Tuning a nanobody against a bacterial acyl-CoA thioester hydrolase

The target was an acyl-CoA thioester hydrolase from Alphaproteobacteria, or possibly one domain of it. The nanobody's site spanned helices, neighboring strands and a loop, mixing greasy side chains with charged and polar ones.

Target sequence: MTGPVSFETARLTRRVAQPGDIDALGHVNNAVYVTWVQDAGVEHWFAVAPDAVKARVHWVCLRHEVDYREPVLEGEEVEVRTWLGRVSGPRFDRHVDVRKPGAKRFSCRAVTTWLMLESATGRPLRVGDDVLEAFGLVPSGHRV

Starting nanobody: EVQLVESGGGLVQAGGSLRLSCVASGITGGLRNAAWYRQPPGNERDWVATIYGDFEFYADSVKGRFTVSRDNAKNTLYLQMNSLEPEDTATYYCWDQHYLIWGQGTLVTVSS

Computed backbone of the complex, before any changes:
């Protein structure tokens, strides 16, 4: 099992806060963090999923649960870490941690509930081994 | 009522180009996160391209030949298809993630 399942094994990307991200109080708007959280999950999926799997399923967000702590200022870089959590039928939890490099405290931390839908029908579809294998969460060919 | 309407399909010779359009009506801010799919005759629907925020993603079979883009002011999603091959023959569908709706499709036929 090689996929990201913890802060320590997380898929890491970086962003720099842009002028358009900044609110009237001089720091990154709380709603912008939600955009960064969602983008991290979308980027991960498209980076690892086989095209055949992307053809059959897509994801919609059901819920973001978000905590805010340290503000981020215009021009500051953040590390965006994402890893996978619990699978429950068609639902898949995703964690995201946003923090400045080297910071002990996060700026934003989220758990997002994603729902997998069959693209052809729009109906929820149980997360199967093909998706779990794509994320590196099960050994190939060993179990169903 | 919210609708997606594709247009721009037709008959084109191999090596040619087409630009497909998908117009969202009855909504504000539609097609921000959206995709193109295609269904070749007698086959299952395939994913072609996705636009999501500032990201663009492409199926391996179309990379370098197809470009997805969006005009937010016109609520329109585009697919520029260059260097068309007979294997690109399909009905092309627009899909909007926010509203979870499909268009009716536009047929592209690529002749040799």
């Amino acid at each position: 099992m090689t996929g990201p399942v913890s802060f320590e094994t997380a898929r890491l990307t970086r962003r720099v806060a842009q002028p358009g991200d900044i609110d009237a109080l001089g720091h990154v708007n709380n709603a912008v963090y939600v955009t960064w959280v969602q983008d991290a999950g979308v980027e991960h999926w498209f980076a690892v999923a086989p095209d055949a799997v992307k053809a059959r399923v897509h994801w919609v967000c059901l819920r973001h649960e978000v905590d805010y702590r340290e503000p981020v200022l215009e021009g500051e870089e953040v590390e965006v870490r994402t890893w996978l959590g619990r699978v429950s039928g068609p639902r898949f939890d995703r964690h995201v941690d946003v923090r400045k490099p080297g910071a002990k405290r996060f700026s934003c931390r989220a758990v997002t509930t994603w729902l997998m839908l069959e693209s052809a029908t729009g109906r929820p579809l149980r997360v199967g081994d093909d998706v779990l294998e794509a994320f590196g969460l099960v050994p190939s060919g060993h179990r169903v | 009522e919210v609708q997606l309407v594709e247009s721009g399909g037709g008959l084109v010779q191999a090596g040619g180009s087409l630009r497909l359009s998908c117009v969202a009506s009855g909504i504000t801010g539609g097609l921000r996160n959206a995709a193109w799919y295609r269904q070749p005759p007698g086959n299952e629907r395939d994913w072609v391209a996705t636009i999501y925020g500032d990201f663009e993603f492409y199926a391996d079979s179309v990379k370098g030949r197809f470009t997805v883009s969006r005009d937010n002011a016109k609520n329109t999603l585009y697919l520029q298809m260059n260097s068309l091959e007979p294997e690109d023959t399909a009905t092309y569908y627009c899909w909007d993630q926010h509203y979870l709706i499909w268009g009716q499709g536009t047929l592209v036929t690529v002749s040799s």

Residues are numbered sequentially along each chain, not by an antibody scheme. At the start, the nanobody's CDR2 loop lay against the target's helical Gln38, Asp39, Val42 and Phe46, while CDR3 reached its strand residues His58, Trp59 and Leu117. Each trial altered the best design so far, called the parent. All structures and binding effects described here were predicted by a model, and none was measured experimentally.

1. Phe55→Tyr + Leu100→Gln altered both loops. In CDR2, Phe55 had rested against target Asp39, and in CDR3, Leu100 had touched target Leu117. The pair ranked worse and was dropped. No reliable pose emerged, and although a polar glutamine may have suited the target's leucine poorly, neither change could be blamed alone.

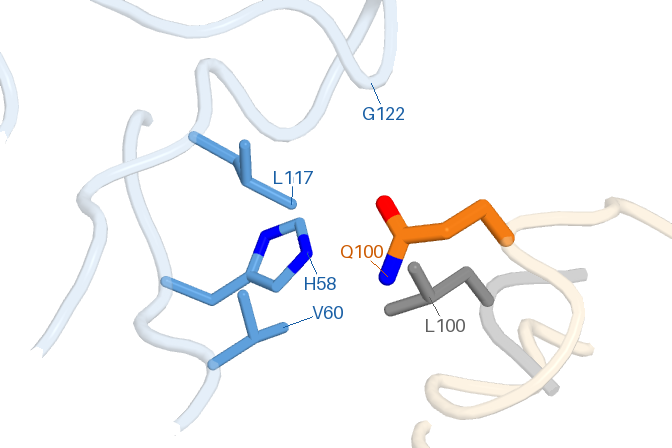
Leu100→Gln near target His58, Val60, Leu117 and Gly122, with the old side chain gray, the new one orange and target residues blue. The close-ups each come from a single predicted structure, whose polar contacts are dashed; the description keeps to bonds found in a majority of the models.

2. Thr50→Trp enlarged a small CDR2 residue that sat against target Phe46. The result was a predicted loss, leaving the parent in place. The variant's position on the target was uncertain, but the bulky indole may not have fitted where threonine did.

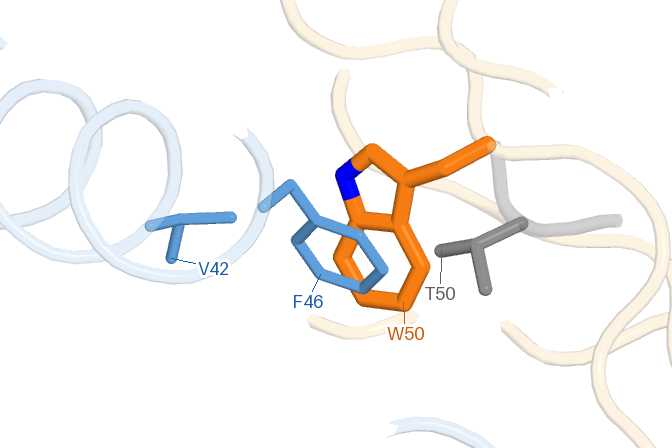
Thr50→Trp beside target Val42 and Phe46.

3. Phe57→Glu + Gln97→Ile replaced a CDR2 ring lying on target Val42 and Phe46, and a CDR3 amide hydrogen-bonded to the backbone of target Trp59. This variant came out behind in the prediction and was set aside. It had no dependable pose. Placing charge on a greasy patch and removing a hydrogen bond were both plausible costs.

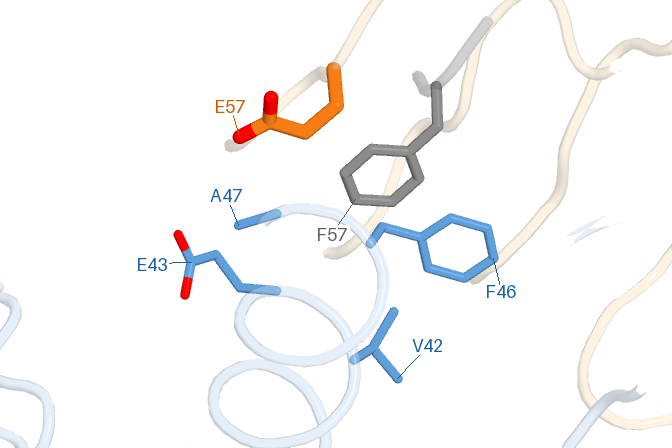
Phe57→Glu with target Val42, Glu43, Phe46 and Ala47.

4. Phe57→Tyr added a hydroxyl to the ring that touched target Val42 and Phe46. It was predicted to stabilize the complex and became the new parent. Tyrosine kept both contacts and showed no new hydrogen bond, so the contacts did not explain the gain.

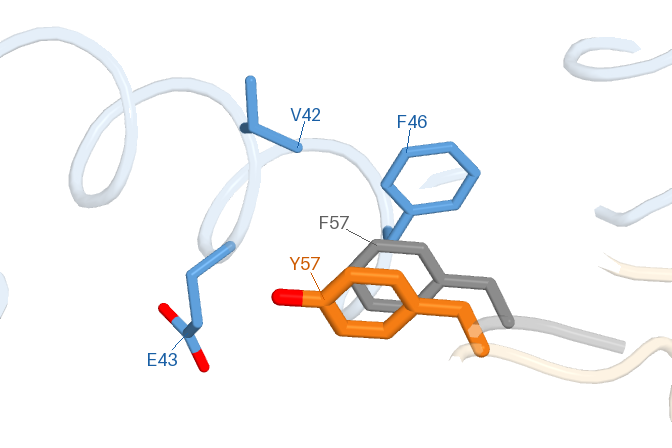
Phe57→Tyr with target Val42, Glu43 and Phe46.

5. Tyr52→Leu changed a CDR2 residue that hydrogen-bonded to target Gln38 and leaned on both that residue and target Val42. The predicted loss was large, and Tyr52 stayed. The variant could not be placed with confidence. Leucine lacks both the hydroxyl and the flat ring, which probably served this partly polar, partly greasy spot together.

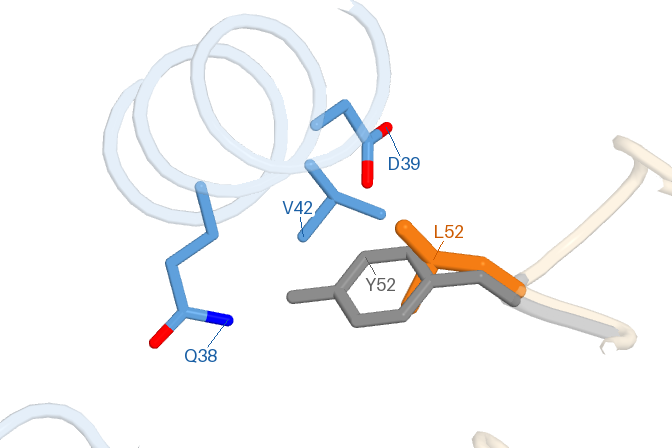
Tyr52→Leu, laid onto the earlier design's pose, with target Gln38, Asp39 and Val42.

6. Asp54→Gly removed a CDR2 side chain that had no lasting contact with the target. It ranked far worse and was discarded. There was no trustworthy pose and no lost contact to explain this, though glycine may have loosened the loop carrying Tyr52 and Tyr57.

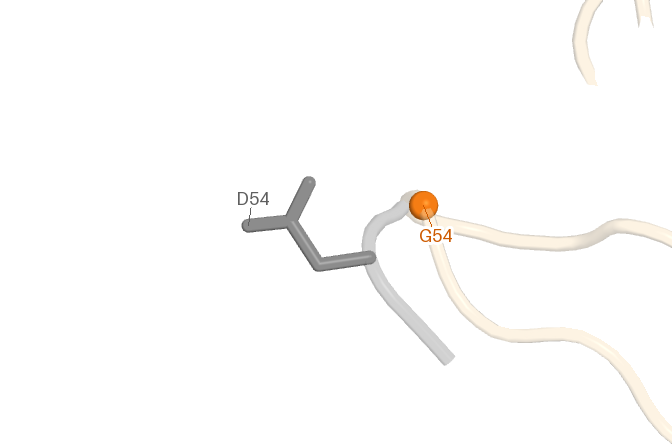
Asp54→Gly, with no target residue close enough to be drawn.

7. Tyr57→Glu put an acid in place of the ring covering target Val42 and Phe46. It was predicted to diminish binding sharply, so tyrosine remained. The pose was unresolved, but burying a carboxylate against nonpolar side chains was a likely penalty.

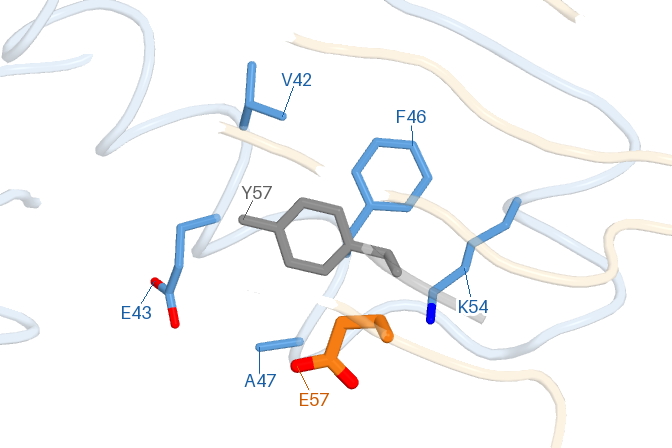
Tyr57→Glu among target Val42, Glu43, Phe46, Ala47 and Lys54.

8. Tyr57→Leu offered the same target pair, Val42 and Phe46, a branched hydrocarbon. This came out far behind in the prediction and was also rejected, again without a settled pose. Since phenylalanine and tyrosine both served here, the patch seemed to need an aromatic ring's reach or flat face as well as greasiness.

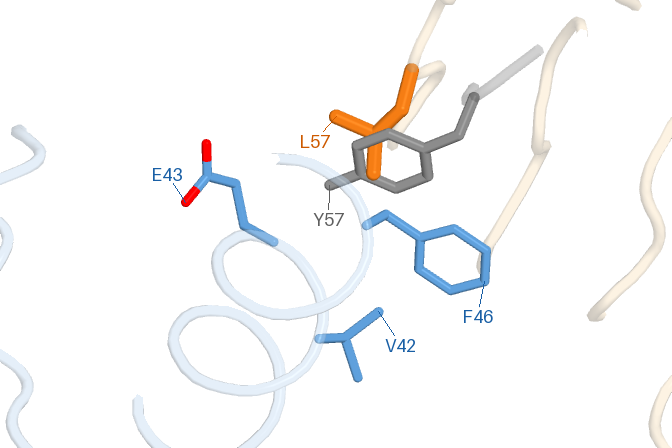
Tyr57→Leu with target Val42, Glu43 and Phe46.

9. Arg32→Tyr exchanged a charged CDR1 residue, which made no consistent target contact, for an aromatic one. A large predicted loss followed, and the parent stood. With no reliable pose for the variant, the contacts offered no explanation.

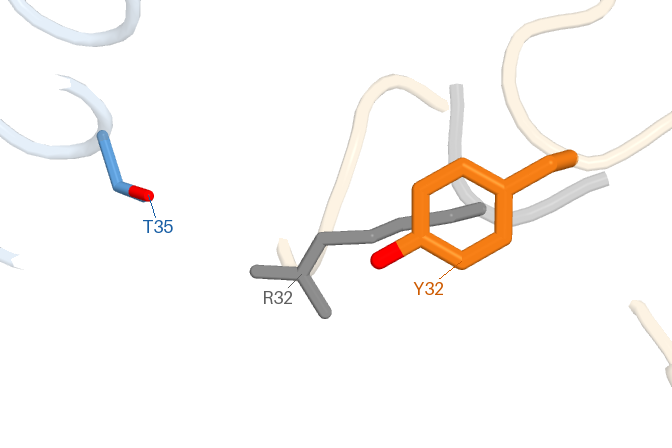
Arg32→Tyr near target Thr35.

10. Asn33→Trp placed a large ring at the next CDR1 position, where asparagine had also lacked a steady target contact. It was predicted to boost binding greatly and was carried forward. Trp33 nestled against target Val42 and Trp114, while the binder's Tyr52 gained a hydrogen bond to target Asp39. The indole apparently bridged helix and strand, covering nonpolar surface beyond asparagine's reach.

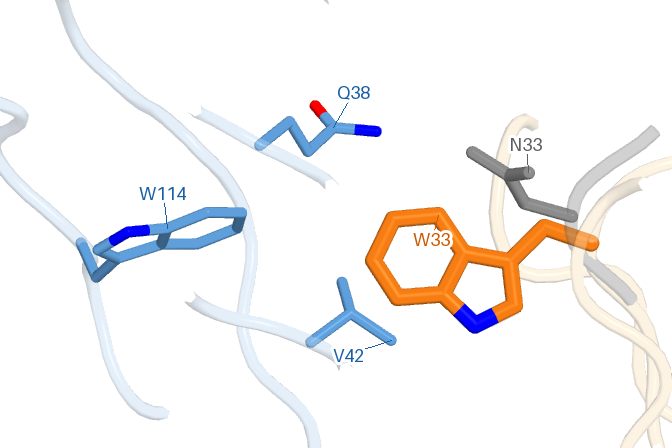
Asn33→Trp with target Gln38, Val42 and Trp114.

11. Trp33→Phe + Asp54→Gly shrank the ring touching target Val42 and Trp114 and removed the noncontacting CDR2 aspartate. The combination ranked worse and was not kept. Phe33 still met target Val42 but no longer reached target Trp114, and Gly54 made no steady contact. The smaller ring was a plausible cause, but the glycine change had already fared badly alone.

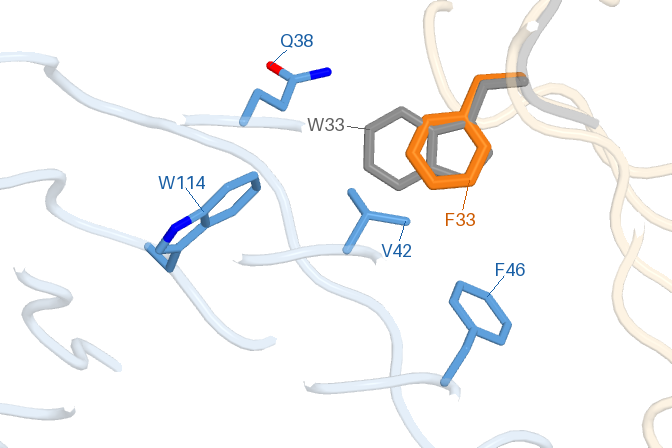
Trp33→Phe with target Gln38, Val42, Phe46 and Trp114.

12. Arg32→Tyr + Gln97→Asn revisited the noncontacting CDR1 arginine and shortened the amide bonded to the backbone of target Trp59. Together they gave a predicted gain and became the parent. Asn97 preserved the hydrogen bond, Tyr32 only grazed target Thr35 and Asp39, and the binder's framework Tyr37 lost contact with target Ala55. The shorter amide may have fitted better, or Tyr32, unfavorable in trial 9, may have suited its new neighbor Trp33. The trial could not separate these possibilities.

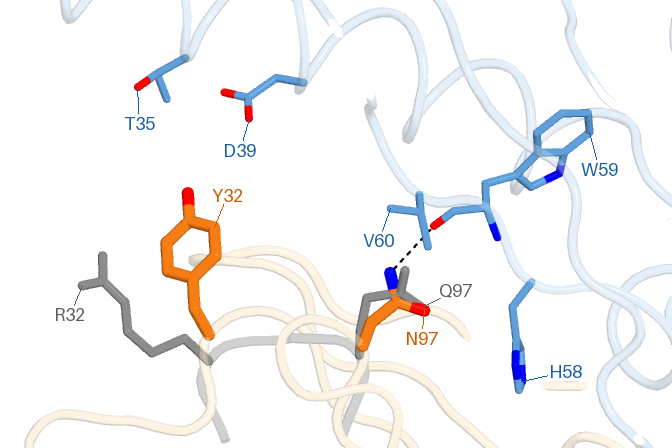
Arg32→Tyr + Gln97→Asn with target Thr35, Asp39, His58, Trp59 and Val60.

13. Trp95→Ser cut down a CDR3 side chain that lay against target His58. The change was predicted to destabilize the complex, so tryptophan stayed. Serine only brushed the histidine, suggesting that the broad ring had supplied useful packing.

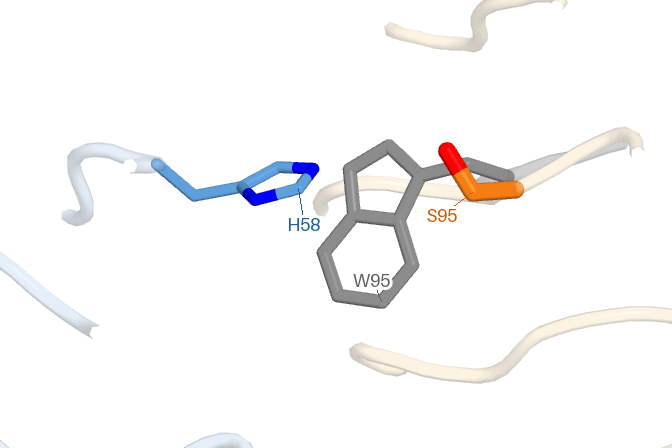
Trp95→Ser beside target His58.

14. Asn97→Asp swapped the amide bonded to target Trp59's backbone for an acid of similar shape. It ranked far worse and was dropped. Asp97 lost the bond and made only glancing contact with target His58 and Trp59, while the binder's Tyr37 settled against that histidine. Asparagine had probably donated a hydrogen bond to a backbone carbonyl, which a charged aspartate cannot do.

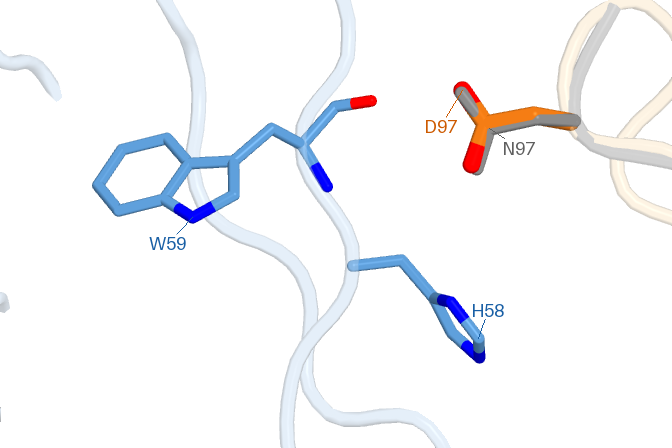
Asn97→Asp with target His58 and Trp59.

15. Asn97→Ile made the same partner of target Trp59 nonpolar. The variant came out far behind in the prediction, and asparagine was retained. Ile97 pressed on target His58 without the backbone bond. Nearby, the binder's Tyr37 traded its hydrogen bond to target His58 for contact with target Ala55, its Trp102 left that histidine and bonded to target Ser119's backbone, and its Leu100 lost target Val60. Greasy contact apparently could not replace an amide that helped position this side of the interface.

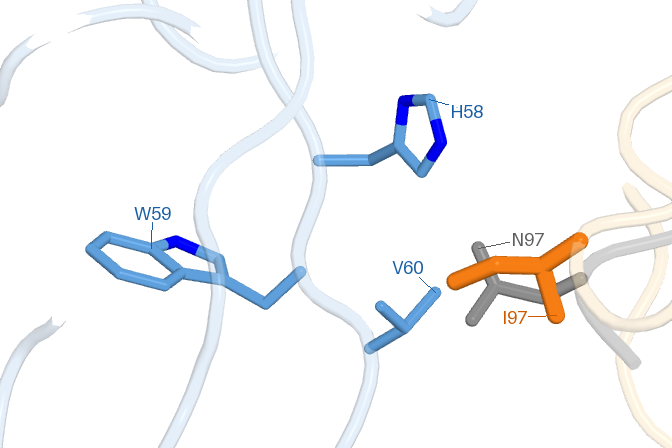
Asn97→Ile with target His58, Trp59 and Val60.

16. Ala59→Tyr enlarged a CDR2 residue that scarcely reached target Asp51. The outcome was a large predicted loss, and the parent was unchanged. Tyr59 lay against target Asp51 and Ala55, and the binder gained contacts elsewhere with target Gln38, Ser119 and Ala120. However, its Trp47, Leu100 and Trp102 lost target Asp51, Leu117 and His58, respectively. The added bulk may have tilted the nanobody out of a better fit.

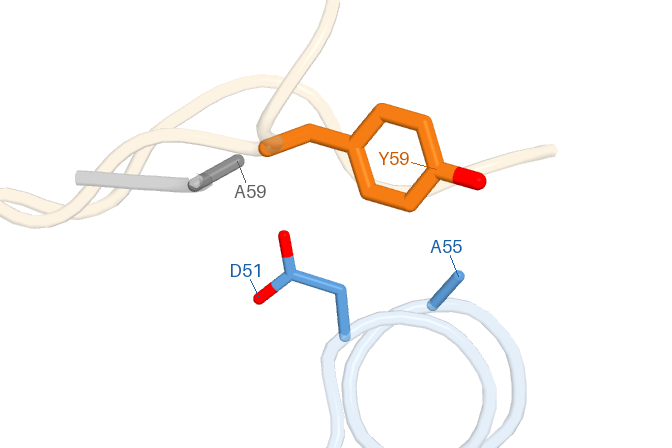
Ala59→Tyr beside target Asp51 and Ala55.

17. Trp33→Tyr put a smaller, hydroxyl-bearing ring where the indole touched target Val42 and Trp114. It was predicted to destabilize the complex severely and was rejected. Tyr33 met target Phe46 instead of either former partner, and the binder's Tyr37 regained target Ala55. Like phenylalanine, tyrosine seemed unable to span helix and strand.

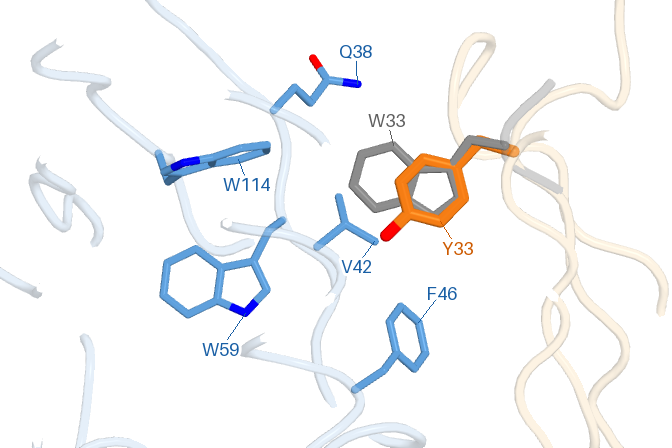
Trp33→Tyr with target Gln38, Val42, Phe46, Trp59 and Trp114.

The best design came from trial 12 and carried Arg32→Tyr + Asn33→Trp + Phe57→Tyr + Gln97→Asn. It ranked far better than the start, and its interface was predicted with confidence.

Final nanobody: EVQLVESGGGLVQAGGSLRLSCVASGITGGLYWAAWYRQPPGNERDWVATIYGDFEYYADSVKGRFTVSRDNAKNTLYLQMNSLEPEDTATYYCWDNHYLIWGQGTLVTVSS

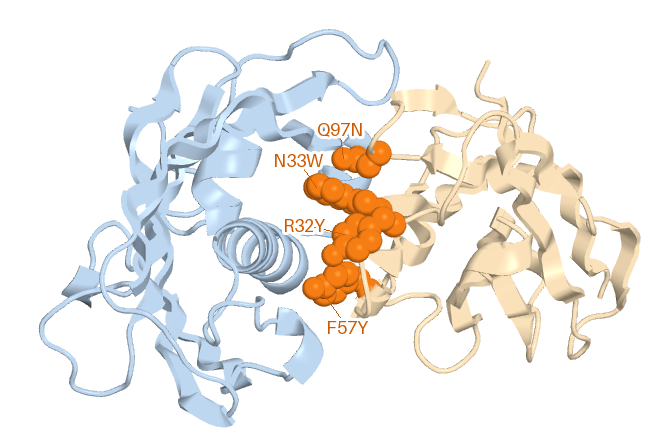
The whole final complex, with the target pale blue, the binder pale orange and side chains that differ from the start as orange spheres.

For this target, the predictions favored aromatic binder residues around the helical patch formed by its Val42 and Phe46. Binder position 33 did best with tryptophan, the only residue tried there that reached target Trp114. Position 57 preferred a ring, with tyrosine ahead of phenylalanine, and Tyr52 combined packing with hydrogen bonds to target Gln38 and Asp39. Along the strand, the binder did best with an amide at 97 for target Trp59's backbone and tryptophan at 95 against target His58. Its Leu100 and framework Tyr37, Trp47 and Trp102 added contacts, though none was changed alone.

The predictions argued against an acid or aliphatic side chain at binder position 57 or 97, smaller residues at 33, 52 or 95, bulky rings at 50 or 59, and glycine at 54. Positions without firm contacts also called for care, since tyrosine at 32 was a large predicted loss alone yet formed part of a later predicted gain.